User: This minibinder covers a patch of strands and loops, bordered by a helix, on a putative tail fiber assembly protein from Yersinia.

Target: MTTYIYSAKNNAFFPVDYLDDYSHWDLSDAVEVSDGVAMEFMGGAPIGKVRAAGVDGHPCWTDKPPALPLSDDELASLARQYRDAFIVATDNMMVSDYSIDDIPLTSTQRTELTVTRAAYRSWPTLAGWPLIELPVIGESDKSRWLLIEAVNNGYVVPEWPPEFR

Starting binder: MRFYGKIFIYGVYLKKEVKKILEENEDWEVKIVEEYEDKEKNYVDLEVEVEVESDKILLELVSILEDFIEENYGPGGVITQDAIPPERYNQ

Modelled complex:
């Protein structure tokens, strides 16, 4: 059985018997809460709710925030970051002696590489940009090698465009 | 001494970037145990189990996530749902 305190500043619960283990947290605002309050608010939130600090310094349930659109400039900046990530991850493949497991890229692979990079570079000129999908990598068996090699070079496949409805 | 806990990251538009923060730092071990898609609000919530060596590292992780959400215009935040004391995990 453990008594808890609630810190509104941190929106977090801490066990009273072990407070010395949390010496790097500022708990000066914390209040002791009943077992019932701790059980309720440390548990799962009701549908559509999230725990927040009440004005009285105790936990409360509040509505999850509404969806807010990103600005056009923010969307454009993020889209360019995702385009650039592919270009950066594939820059080293453009050297003439690049090889995979000591096997040089074939002429077909080099064409797929250059065509795909060109598609990424021209992506911002397409209708509907920035809220359109990135150009496809590895959609066919012949192009799958490029996605795998990009990932091996540090490419993280992004989720783009954002999951708006 | 290890801390085991759960944090709830809600209102995330940029799920892949948050996952990168969680997974590409060696100061903590994290596991995303659930993802809750809110199709009406067009964001996801992440339930994350965390293992860290100290309370200071836990505070650092929470701070980094809160700063990321604020700087990247997310409507959400980070909640420490359970900060389990080390003795409970060592029993």
């Amino acid at each position: 059985m453990t008594t808890y305190i609630y810190s509104a500043k941190n929106n977090a619960f801490f066990p009273v018997d072990y407070l010395d283990d949390y010496s790097h947290w500022d708990l000066s605002d914390a209040v002791e809460v009943s077992d019932g309050v701790a059980m309720e608010f440390m548990g799962g939130a009701p549908i559509g709710k999230v725990r927040a600090a009440g004005v009285d310094g105790h936990p409360c349930w509040t509505d999850k925030p509404p969806a807010l659109p990103l600005s056009d400039d923010e969307l454009a900046s993020l889209a360019r970051q995702y385009r650039d990530a592919f270009i950066v991850a594939t820059d080293n493949m453009m050297v003439s002696d690049y090889s995979i497991d000591d096997i040089p890229l074939t002429s077909t692979q080099r064409t797929e590489l250059t065509v795909t990079r060109a598609a990424y570079r021209s992506w911002p000129t397409l209708a509907g940009w920035p809220l359109i999908e990135l150009p496809v990598i590895g959609e066919s068996d012949k192009s799958r090698w490029l996605l795998i090699e990009a990932v091996n070079n540090g490419y993280v496949v992004p989720e783009w465009p954002p999951e708006f409805r | 001494m290890r801390f085991y806990g759960k944090i709830f990251i809600y209102g995330v538009y940029l799920k892949k970037e948050v996952k990168k923060i969680l997974e590409e730092n060696e100061d903590w071990e994290v596991k995303i145990v659930e993802e809750y898609e809110d199709k009406e609000k067009n964001y996801v919530d992440l339930e994350v189990e965390v293992e860290v060596e100290s309370d200071k590292i836990l505070l650092e992780l929470v701070s980094i996530l809160e700063d990321f959400i604020e700087e990247n215009y997310g409507p959400g935040g980070v909640i420490t749902q359970d900060a389990i004391p080390p003795e409970r995990y060592n029993q």

How is each change judged?

Reply: Each step makes replacements in the working design, the best binder so far, and is compared with it. Every structure and verdict on binding here comes from computation, not experiment.

User: Would leucine in place of Glu17 and valine in place of Glu87 help or hurt the interaction?

Reply: Hurt, by prediction, so the starting binder stays. Glu17, in the first helix, hydrogen-bonds to target Tyr82, which leucine's side chain cannot do. Loop residue Glu87 has no steady partner. The lost bond may matter, but the variant cannot be placed reliably.

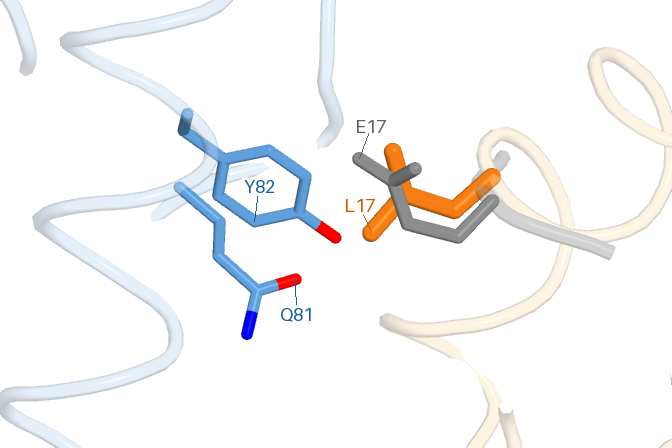
Leucine in place of Glu17 near target Gln81 and Tyr82, with the old side chain gray, the new orange and the target's residues blue. The close-ups each come from a single predicted structure, whose polar contacts are dashed; a bond that most other predictions lack is treated as absent in the text.

User: Are glutamate in place of Lys41, glutamine in place of Tyr73 and asparagine in place of Asp82 likely to strengthen binding?

Reply: No, they are predicted to weaken it greatly and are dropped. Loop residue Tyr73 rests against target Glu74, while Lys41 and Asp82 only graze the target. With no dependable model of the new complex, the cause stays open.

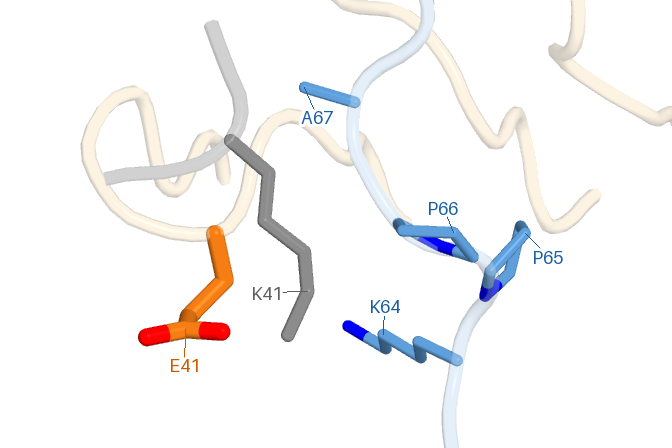
Glutamate in place of Lys41, overlaid on the earlier pose beside target Lys64 through Ala67.

User: What are tyrosine in place of Phe3 and asparagine in place of Lys41 likely to do?

Reply: Enhance predicted binding greatly, and this becomes the working design. On the first strand, Phe3 lies against target Asp21 and Tyr22; tyrosine keeps the Tyr22 contact. Asn41 gives up lysine's faint touch on target Pro65 and Ala67. The binder shifts, bonding its Lys6 to the backbone of target Met42 and setting its Tyr36 and Tyr43 against target Gly44 and Lys64, though its Tyr13 loses contacts. The gain may come from this reseating, and neither replacement earns sole credit.

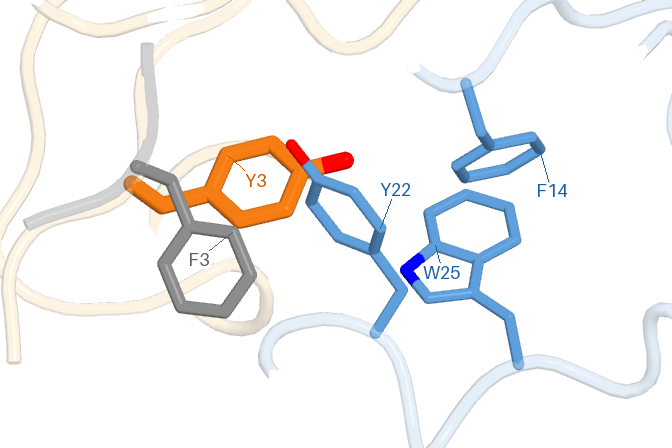
Tyrosine in place of Phe3 near target Phe14, Tyr22 and Trp25, with the old binder overlaid on the new pose.

User: Would valine in place of Tyr36 and proline in place of Asp45 help or hurt?

Reply: Hurt badly, the prediction says, so neither stays. These strand positions lose their packing against target Gly44 and their salt bridge to target Lys64, respectively, and the binder moves. Proline, lacking a backbone amide hydrogen, may also disturb the strand.

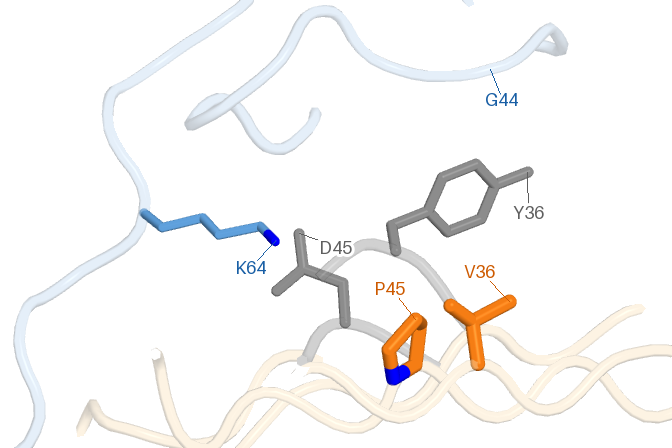
Valine in place of Tyr36 and proline in place of Asp45, with target Gly44 and Lys64.

User: Are phenylalanine in place of Tyr3, glutamate in place of Asp45 and proline in place of Ala83 likely to strengthen binding?

Reply: No, predicted binding falls sharply, and they are discarded. Tyr3 touches target Tyr22, and Asp45 pairs with target Lys64. Ala83, on the fourth strand, shares a backbone hydrogen bond with target Phe13. Proline could disrupt that pairing, but no trustworthy pose emerges to show it.

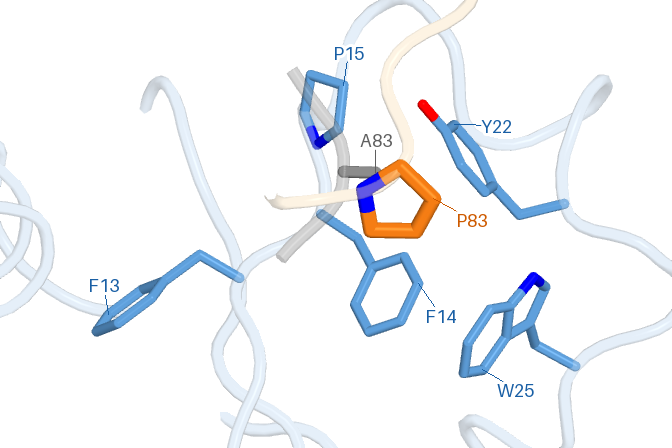
Proline in place of Ala83 among target Phe13, Phe14 and Tyr22.

User: What are phenylalanine in place of Asn42 and leucine in place of Gly76 likely to do?

Reply: Greatly diminish modelled binding, so the working design stands. Position 42 trades target Glu163 and Phe164 for Pro162, and the loop's new leucine reaches target Pro65 and Leu68. But the binder shifts, and its Lys6 and Glu17 lose their hydrogen bonds, which may outweigh the added packing.

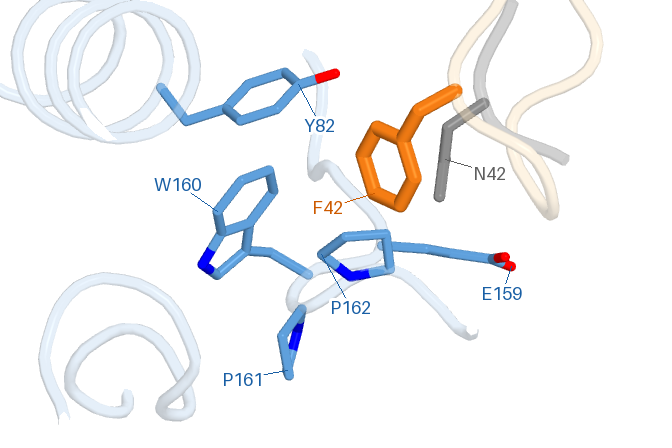
Phenylalanine in place of Asn42 near target Trp160 and Pro162, with the old binder overlaid on the new pose.

User: Would leucine in place of Tyr10, glutamate in place of Asp38 and aspartate in place of Glu87 help or hurt?

Reply: They are expected to hurt severely and are not kept. In the working design, Tyr10 leans on target Val50, Asp38 brushes target Ile47, and Glu87 hydrogen-bonds to target Tyr18. The shorter aspartate might not reach, though the variant's placement is too uncertain to tell.

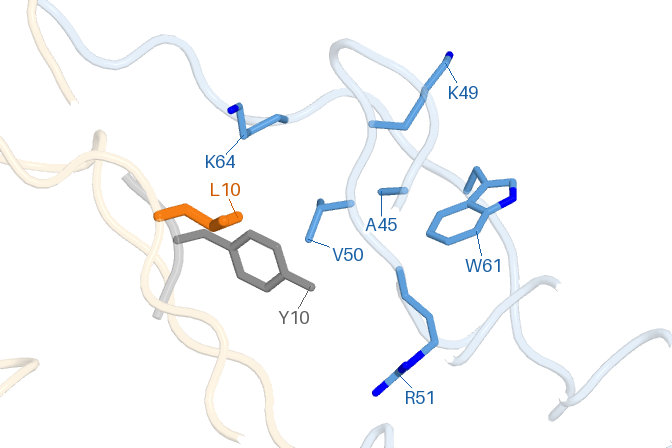
Leucine in place of Tyr10 near target Val50, Arg51 and Lys64.

User: Are isoleucine in place of Leu59, serine in place of Thr80 and isoleucine in place of Gln81 likely to strengthen binding?

Reply: Yes, predicted binding improves, and all three enter the working design. In the second helix, Leu59 only skims target Trp25, whereas isoleucine settles against both His24 and Trp25. On the fourth strand, Gln81's glancing contacts give way to Ile81 packing against target Ala12 and making backbone hydrogen bonds to target Asn11, Phe13 and Arg51. Beta-branched isoleucine favors strands, which may steady this pairing. Ser80, like threonine, makes little contact. The binder also shifts, bonding its Tyr3 to target Trp25, and the step cannot separate the replacements' contributions.

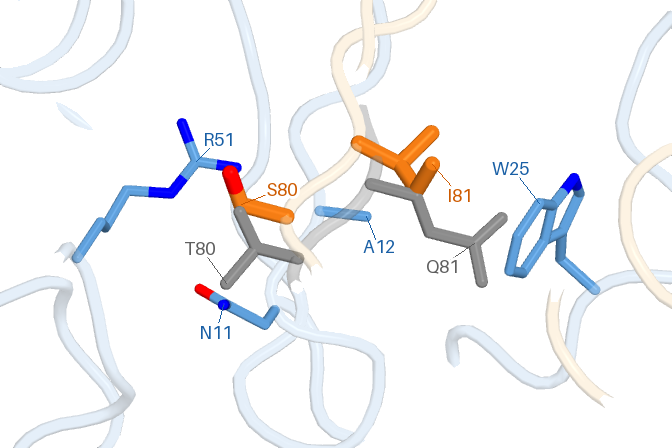
Isoleucine in place of Gln81 and serine in place of Thr80, with target Asn11, Ala12, Trp25 and Arg51.

User: What are aspartate in place of Asn41 and threonine in place of Ser80 likely to do?

Reply: Diminish computed binding, so both are set aside. Two marginal contacts become firmer: Asp41 forms a salt bridge with target Arg165, and Thr80 meets target Arg51. However, binder Ile79 and Ile81 lose their backbone bonds to target Asn11, suggesting that strand pairing counts for more here.

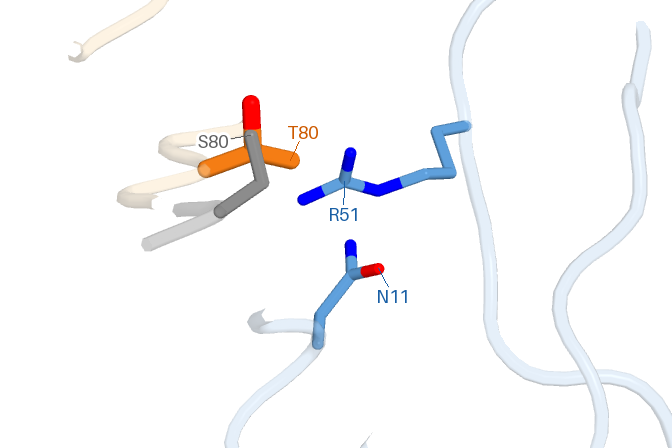
Threonine in place of Ser80 beside target Asn11 and Arg51.

User: Would threonine in place of Tyr3, asparagine in place of Asp82 and aspartate in place of Ile84 help or hurt?

Reply: Hurt a great deal, by prediction, and none carries forward. Tyr3 contacts target Tyr22 and Trp25, Asp82 now forms a salt bridge with target Arg51, and Ile84 hardly reaches the target. Removing the ring and Asp82's charge could both be costly, but the variant has no reliable pose.

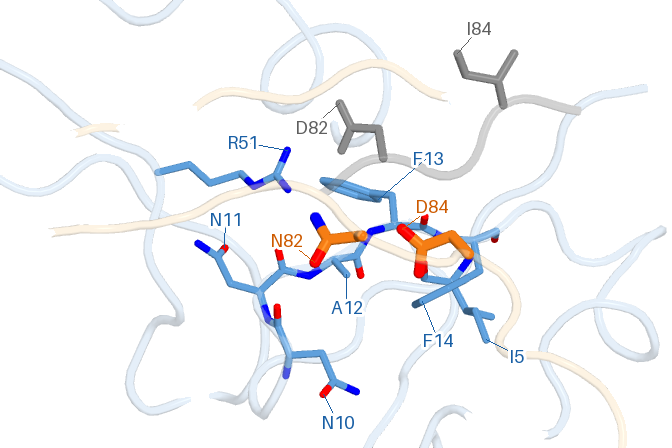
Aspartate in place of Ile84 and asparagine in place of Asp82, overlaid on the earlier pose near target Phe13, Phe14 and Arg51.

User: Are valine in place of Lys31, alanine in place of Leu58 and isoleucine in place of Gly76 likely to strengthen binding?

Reply: No, the predicted effect is about neutral, and the working design is unchanged. Position 31 has no steady contact either way. Alanine gives up most of Leu58's contact with target Trp25, while Ile76 gains one with target Leu68. These may cancel, or each may matter little.

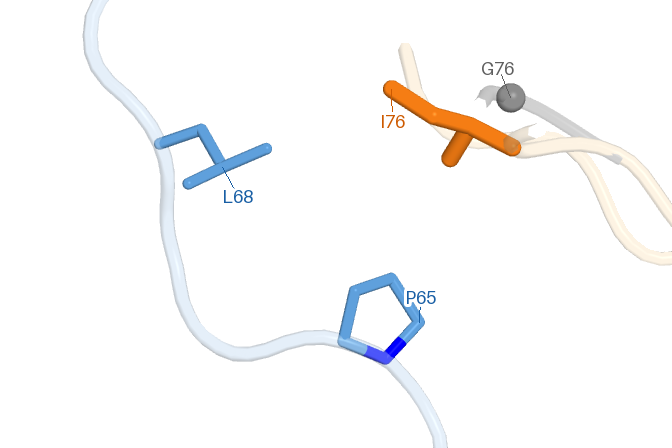
Isoleucine in place of Gly76 beside target Pro65 and Leu68.

User: What are lysine in place of Phe8, alanine in place of Tyr43 and glutamate in place of Asp82 likely to do?

Reply: Sharply diminish predicted binding, so they are dropped. Phe8 covers target Val50, Lys64 and Pro65, and Tyr43 also lies against that lysine. The step removes both rings, may put like charges together, and lengthens the partner of target Arg51. Any of these could contribute; the variant's position is unresolved.

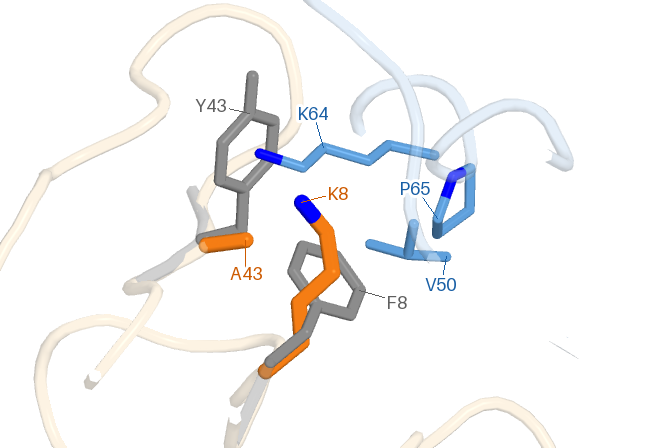
Lysine in place of Phe8 and alanine in place of Tyr43, overlaid on the earlier pose with target Val50, Lys64 and Pro65.

User: Would isoleucine in place of Tyr10, proline in place of Glu17 and tryptophan in place of Tyr73 help or hurt?

Reply: Neither, really, in the prediction, and they are not adopted. Ile10 keeps target Pro65 and Ala67 but loses Leu68. Glu17 no longer has a steady contact to lose. Trp73, unlike the tyrosine in this pose, touches target Glu74 and hydrogen-bonds to target Ser77, yet the step brings no net gain.

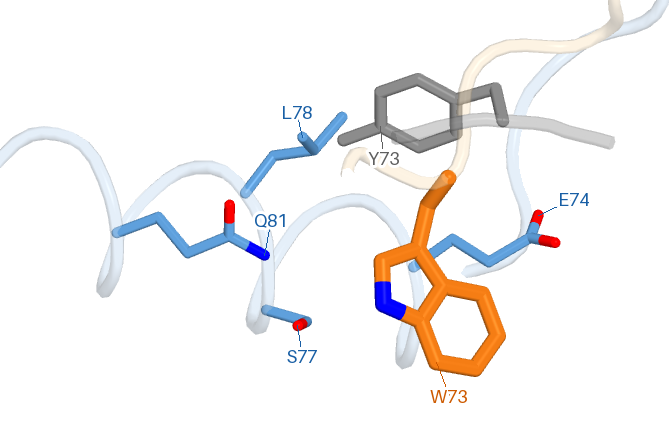
Tryptophan in place of Tyr73 near target Glu74 and Ser77, with the old binder overlaid on the new pose.

User: Are threonine in place of Ser80, glutamate in place of Asp82 and glycine in place of Ala83 likely to strengthen binding?

Reply: No, modelled binding is much weaker, and none stays. Thr80 finds no steady partner. Glu82 keeps the salt bridge to target Arg51 but loses packing against target Phe13 and Met42. Gly83 loses the backbone bond to target Phe13 and alanine's fit against target Phe14 and Tyr22. Preserving charge appears insufficient, and flexible glycine may loosen the strand.

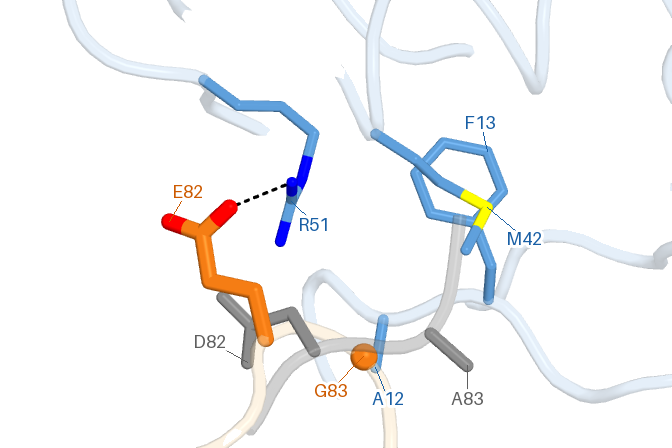
Glycine in place of Ala83 and glutamate in place of Asp82 near target Phe13, Met42 and Arg51, with the old binder overlaid on the new pose.

User: What are alanine in place of Leu58 and isoleucine in place of Val78 likely to do?

Reply: Likely nothing to predicted binding, so the working design holds. Alanine again withdraws from target Trp25, while the larger Ile78 firms up a faint contact with target Val50. Two neutral steps with Ala58 suggest Leu58 is not essential, though both add packing elsewhere.

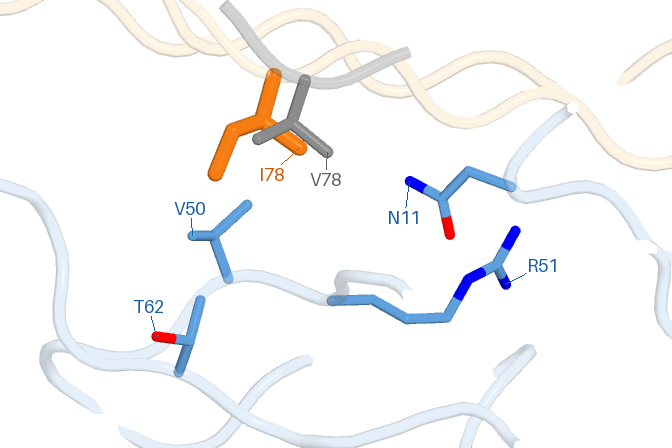
Isoleucine in place of Val78 near target Asn11, Val50 and Arg51.

User: Would phenylalanine in place of Asp55 and tryptophan in place of Ile81 help or hurt?

Reply: Hurt substantially, as computed, and both are rejected. Asp55, in the second helix, hydrogen-bonds to the backbone of target Ser23 and His24 and to the His24 side chain. Phenylalanine loses these bonds and rests against target Asp21 and Tyr22. Trp81 reaches target Phe14 but loses backbone pairing with target Asn11 and Phe13 as the binder shifts. The added bulk seems a poor trade for those bonds.

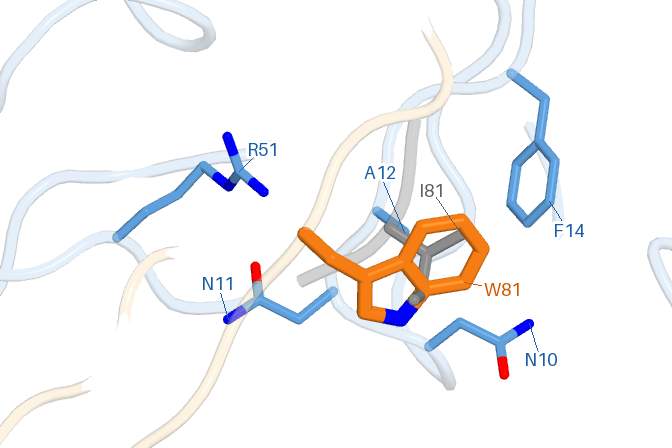
Tryptophan in place of Ile81 among target Asn11, Ala12, Phe14 and Arg51.

User: Which design comes out best overall?

Reply: The one with tyrosine in place of Phe3, asparagine in place of Lys41, isoleucine in place of Leu59, serine in place of Thr80 and isoleucine in place of Gln81. It is predicted to bind far better than the start, with a confidently modelled interface.

Final binder: MRYYGKIFIYGVYLKKEVKKILEENEDWEVKIVEEYEDKENNYVDLEVEVEVESDKILIELVSILEDFIEENYGPGGVISIDAIPPERYNQ

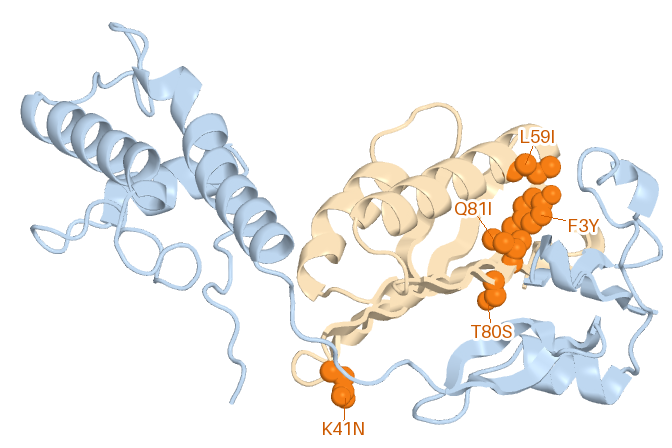
The whole final complex, with the target pale blue, the binder pale orange and side chains that differ from the start as orange spheres.

User: What does this target want from a binder?

Reply: The predictions favor a fourth strand that pairs with the backbone of target Asn11 and Phe13. It carries beta-branched Ile81, a short acidic Asp82 facing target Arg51, and a small Ala83 against target Phe14 and Tyr22.

Along the target loop from Tyr22 to Trp25, they favor a hydrogen-bonding aromatic at binder position 3, aspartate at 55 and hydrophobic isoleucine at 59. Around target Lys64, they favor the binder's aromatic Phe8 and Tyr43 and acidic Asp45. Binder Leu58 appears more tolerant.

Since the replacements come in groups, the warnings are inferences. The predictions disfavor proline at binder positions 45 and 83, glycine at 83, asparagine or glutamate at 82, bulky aromatics at 55 and 81, and removing the rings at 3, 8 and 43. New peripheral contacts seem to offer little unless the central hydrogen bonds survive.